Mutating a minibinder against a Chloroflexota thioesterase

The target is a thioesterase from Chloroflexota.

Target sequence: MTQMLELNQITQLPRFHRINIPQEYLDVMGHMNIRHYMGIFDDAAWDFFASFGMTQAYYDDTSGGAFALEQHICYLAEVHVGETVAIYTRVIGRSAKRIHFIHFMINETTGKLAATLEVLGSHVNREIRRTSPFPPGIAAQIDQILAEQDQLGWDAPICGVLKP

Starting binder: SNIFGKLDSATIIDIGDEEYFDEDDDIKIFKITLKLKDDTEFKLTVLYKGGKTYTIKKDDKVSVEYYLFMGSFILANVSF

All structures here are computer models, and all binding outcomes are predicted from them rather than measured.

Step 1 applies Y20L+D22V to the starting binder, our first template. Binder Tyr20 grazes target Arg129 and Arg130, while binder Asp22 forms salt bridges with target Lys97 and Arg98 and a hydrogen bond with Thr131. After these mutations, the binder is predicted to hold on about as tightly as the template, which is kept. Leu20 rests against target Val124, Arg129 and Arg130, and Val22 retains only packing with target Thr131. Added packing may offset the lost polar bonds.

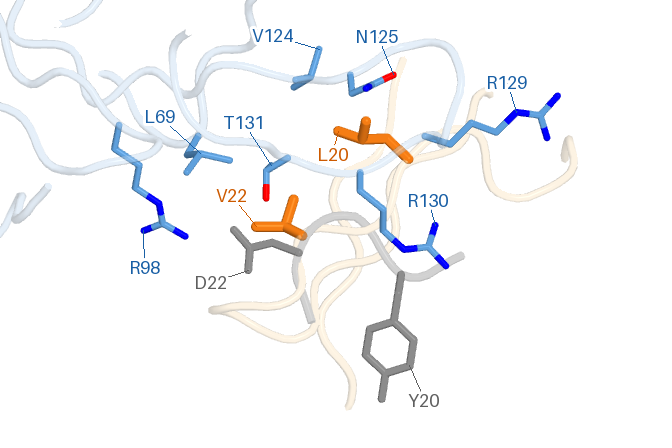
Y20L+D22V near target Arg98, Val124, Arg129, Arg130 and Thr131, with old side chains gray, new ones orange and target residues blue. Each close-up shows one of several predicted models, with close polar atoms joined by dashes; the text counts only contacts that most of the models share.

Step 2 tries F21L+F69L+M70K. Binder Phe21 lies among target Phe67, Leu69, Val124 and residues 129 to 131. Binder Phe69 meets target Phe49, Ala66, Phe67, Ala68 and Gln71, and binder Met70 covers Ala45, Trp46 and Phe49 on a target helix. The predicted outcome is a greatly destabilized complex. No reliable pose emerges; shrinking two aromatic residues and placing a charge against a nonpolar surface could each contribute.

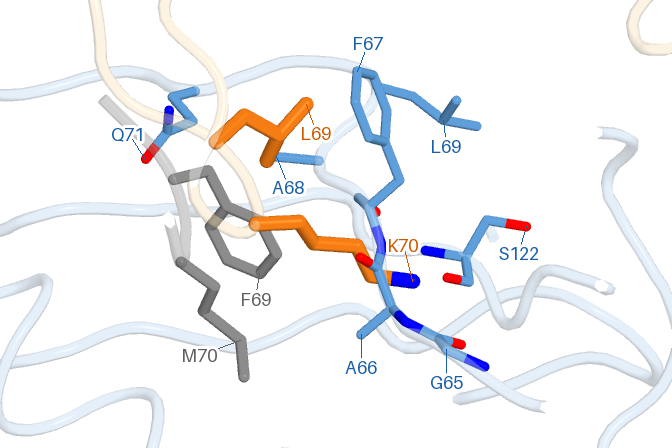
F69L and M70K, overlaid on the template's pose, near target Ala66, Phe67, Ala68 and Gln71.

Step 3, F21Y+M70D, revisits two of those packing residues. If tested, it should come out far behind the template. Its placement on the target is uncertain. Burying either a hydroxyl or a carboxylate without a partner is costly, which may explain the result.

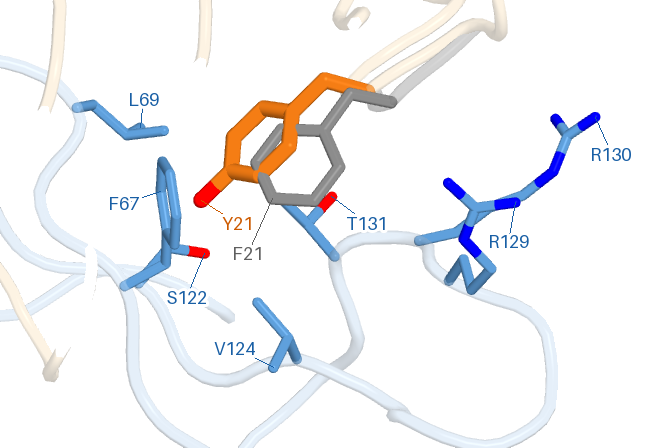
F21Y, overlaid on the template's pose, among target Phe67, Leu69, Val124 and Arg129.

Step 4 is F4Y+F69L. Binder Phe4, in a loop, touches target Arg35 and Met38, and binder Phe69 sits by target Phe49 and Phe67. Should the binder carry both mutations, its predicted affinity falls steeply. The model cannot place it with confidence. F69L recurs from step 2, casting suspicion on loss of that ring without isolating it.

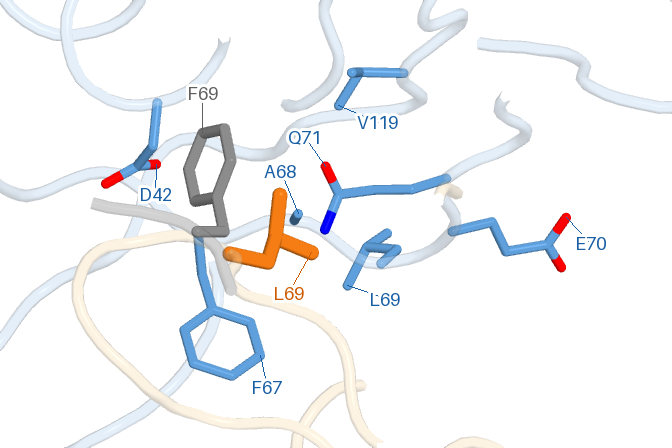
F69L, overlaid on the template's pose, near target Phe67, Ala68 and Gln71.

Step 5 introduces I3V+Y67F. Binder Ile3 only brushes target Met38 and Tyr75, as binder Tyr67 does target Met38 and Gln71. Benchmarked against the template, the variant ranks higher for predicted binding and replaces it. Val3 makes no lasting contact in this model, but the new Phe67 packs against target Gln71, and binder Phe21 gains a backbone hydrogen bond to target Thr131. Shedding the hydroxyl may let the ring settle closer.

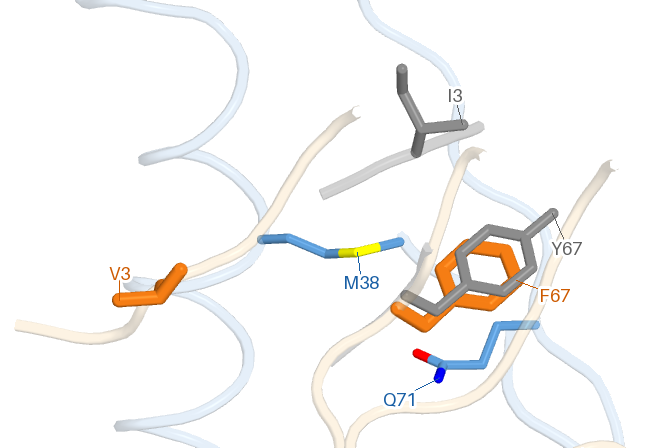
I3V+Y67F with target Met38 and Gln71.

Step 6 makes S1Y+D22S. Binder Ser1 has no regular partner, whereas binder Asp22 pairs with target Lys97 and Arg98. The variant probably binds far worse, according to the model, and has no dependable pose. Lost salt bridges alone seem insufficient, since step 1 tolerates their removal. Here compensating packing may be missing, or Tyr1 may interfere.

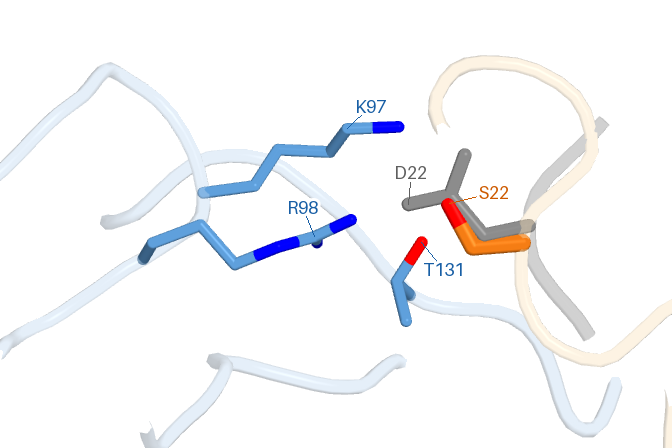
D22S, overlaid on the template's pose, beside target Lys97, Arg98 and Thr131.

Step 7 tries D24E+K31D. Binder Asp24 reaches from a loop to target Lys97, while binder Lys31, on a strand, has no steady partner. After these mutations, the binder is predicted to hold on more tightly and becomes the template. Glu24 preserves the salt bridge, and Asp31 adds one to target Arg129, which binder Ile29 and Thr45 now also engage. Reversing the charge near that arginine is the likelier cause, though it is not tested alone.

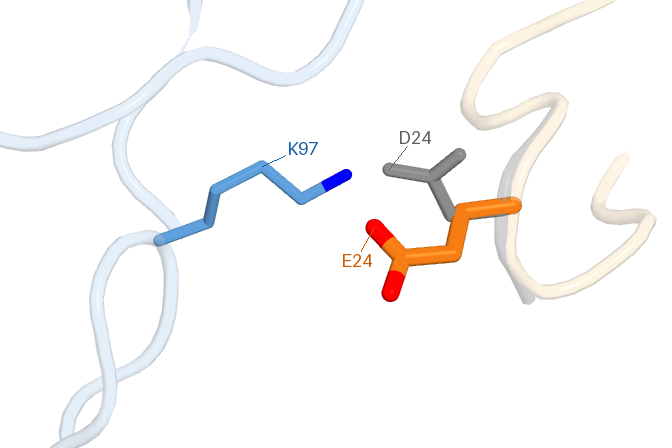
D24E beside target Lys97.

Step 8, T40S+F73Y, alters two binder strand residues that lack steady target contacts. The computed outcome is a strongly destabilized complex. Neither new residue engages the target, yet the binder shifts and its N-terminal loop loses contacts with target Met38, Ile73 and Tyr75. Local contacts do not explain why.

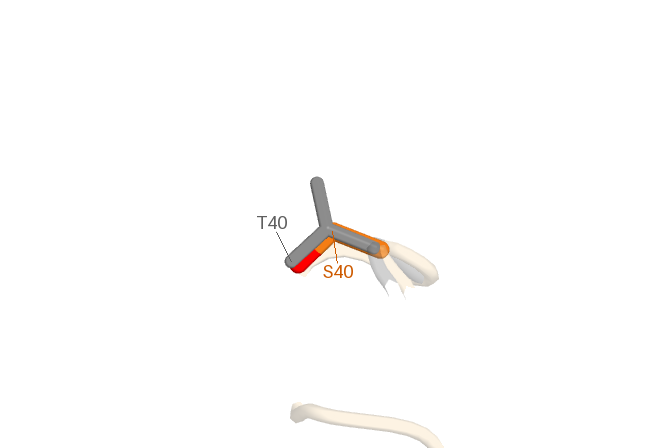
T40S, with the template overlaid on the variant's pose and no target residue nearby.

Step 9 combines E23A+L47Y+M70H. Binder Glu23 pairs with target Arg130, binder Leu47 touches target Phe67 and Leu69, and binder Met70 lies against the target helix. If tested, this variant should come out behind the template. Tyr47 and His70 keep the old packing and add hydrogen bonds to the target's Leu69 backbone and Tyr59, respectively, but Ala23 loses the salt bridge. The new bonds may not repay that loss and the burial of polar groups.

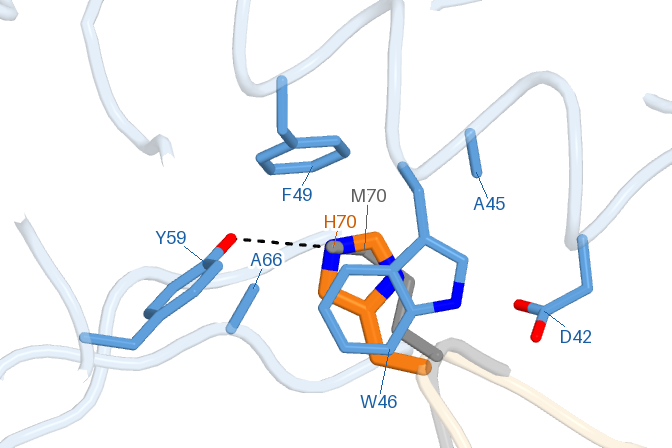
M70H among target Ala45, Trp46, Phe49 and Tyr59.

Step 10, F21W+D22S+E23D, changes the binder ring beside target Phe67, Leu69 and Val124, along with the acids facing target Lys97, Arg98 and Arg130. Should the binder carry these, its affinity is expected to fall sharply. Trp21 keeps the backbone bond to target Thr131 but packs only against Arg130. Ser22 trades salt bridges for a hydrogen bond to target Lys97, while Asp23 stays paired. Tryptophan may be too bulky here, compounding the lost charge.

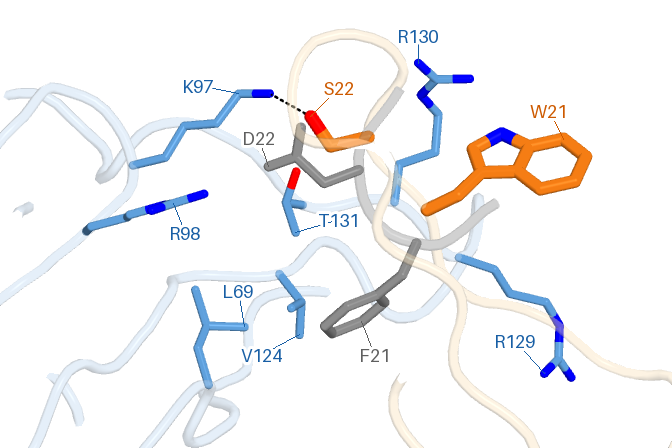
F21W and D22S near target Leu69, Lys97, Arg98, Arg130 and Thr131.

Step 11 is F4P+E23K+L68F. In the template, Phe4 touches target Met38, Ile73 and Leu117; Glu23 pairs with target Arg130; and Leu68 meets target Met38 and Asp42. Benchmarked against it, the variant ranks far lower for predicted binding. The binder moves, and none of the new residues holds a contact. Charge repulsion, a proline-constrained loop and extra bulk are all plausible causes.

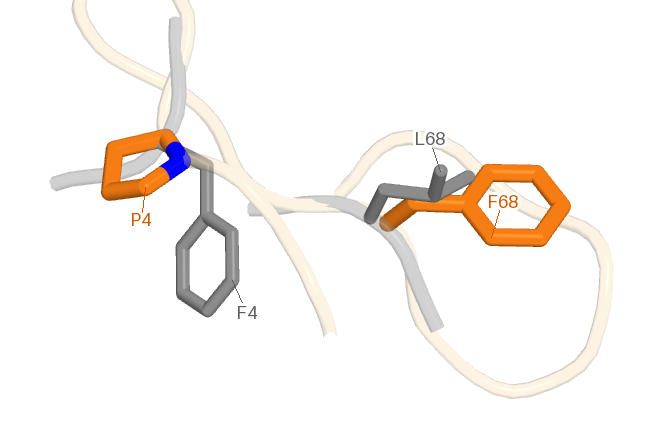
F4P and L68F, with the template overlaid on the variant's pose and no target residue nearby.

Step 12 makes E24D+L47F+I74M. Binder Glu24 pairs with target Lys97, and binder Leu47 and Ile74 both lean on target Phe67. The model suggests that this variant probably binds much worse. In a shifted pose, Asp24 keeps its salt bridge, Phe47 loses target Leu69 and Met74 disengages. Since earlier templates carry Asp24, the reshaped hydrophobic pair is the stronger suspect.

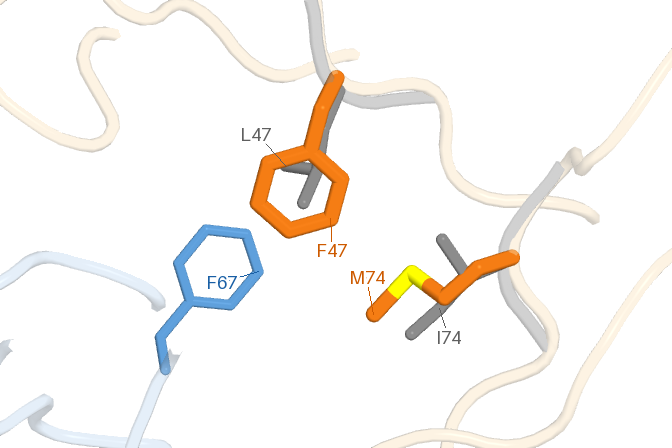
L47F and I74M with target Phe67, the template overlaid on the variant's pose.

Step 13 tries D22E+F69Y. Binder Asp22 bridges target Lys97 and Arg98, and binder Phe69 nestles among target Phe49, Ala66, Phe67, Ala68 and Phe101. After these mutations, the predicted hold is far looser than the template's. Glu22 preserves its contacts, but Tyr69 leaves target Phe49, Ala66 and Phe67 and hydrogen-bonds to target His103. The hydroxyl seems to draw the ring out of its seat.

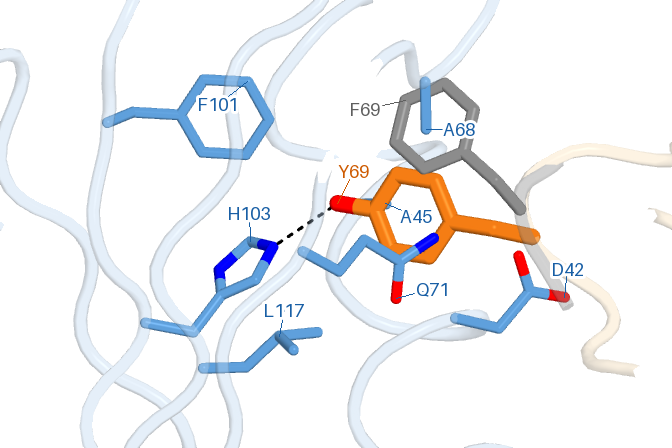
F69Y among target Asp42, Ala68, Phe101 and His103.

Step 14 applies V3I+D31K+F69L. Binder Val3 has a backbone hydrogen bond to target Tyr75 in this template, binder Asp31 pairs with target Arg129, and binder Phe69 fills the pocket just described. The predicted outcome is a much less stable complex, with no trustworthy pose. Two mutations merely restore starting residues, so suspicion again falls on leucine underfilling the pocket.

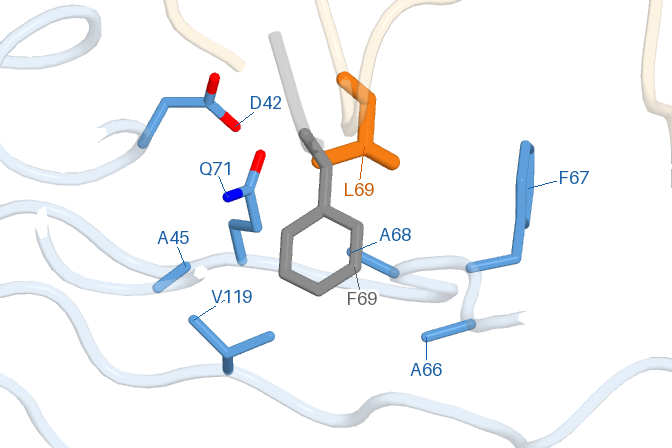
F69L near target Ala66, Phe67, Ala68 and Val119.

Step 15, L68Y+F69R, replaces binder Leu68, which touches target Met38 and Asp42, and its pocket-filling neighbor. If tested, it should finish well behind the template. The binder is displaced: Tyr68 has no steady contact, and Arg69 touches target Phe67 while pairing with target Asp42. A salt bridge appears a poor substitute for aromatic packing here.

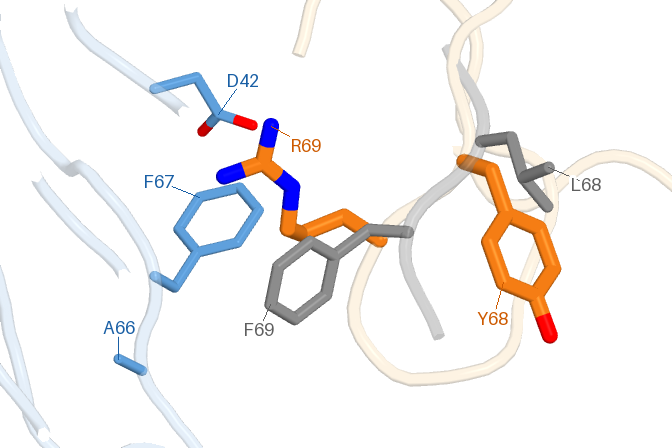
L68Y+F69R with target Asp42, Ala66 and Phe67, the template overlaid on the variant's pose.

Step 16 introduces T55N+I56L+F73Y at two loop positions and one strand position, none in steady contact with the target. Should the binder carry these, its predicted affinity rises, so the variant becomes the template. The new residues also stay off the interface. Elsewhere, binder Lys49 gains a salt bridge to target Glu70 and a hydrogen bond to the target's Leu69 backbone, while some N-terminal packing is lost. The benefit is presumably indirect. F73Y is tolerated here, hinting that step 8 suffers from T40S or from that combination.

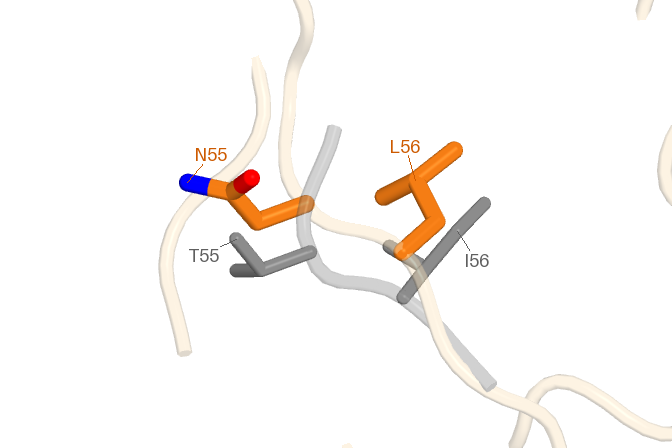
T55N and I56L, with no target residue nearby.

This template is the best design, ranking far above the start for predicted binding. It carries I3V+D24E+K31D+T55N+I56L+Y67F+F73Y from steps 5, 7 and 16.

Final binder: SNVFGKLDSATIIDIGDEEYFDEEDDIKIFDITLKLKDDTEFKLTVLYKGGKTYNLKKDDKVSVEYFLFMGSYILANVSF

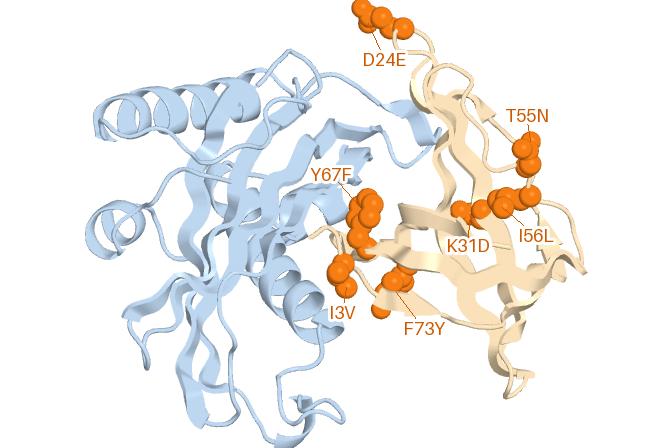
The final complex, with the target pale blue, the binder pale orange and side chains that differ from the start as orange spheres.

The predictions favor a closely fitted hydrophobic center. Binder positions 21 and 69 suit phenylalanine, and position 70 suits methionine against the target helix. Binder Leu47 and Ile74 supply aliphatic packing around target Phe67, while binder Phe4, Phe67 and Leu68 extend the contact surface. Beside this center, the models favor acids at binder positions 22 to 25 and 31, facing target Lys97, Arg98, Arg129 and Arg130, and lysine at binder position 49, facing target Glu70.

They disfavor resizing the two central rings, adding hydroxyls or charges to the hydrophobic center, and placing lysines in the acidic patch. Because every step combines mutations, these preferences for individual positions remain inferences.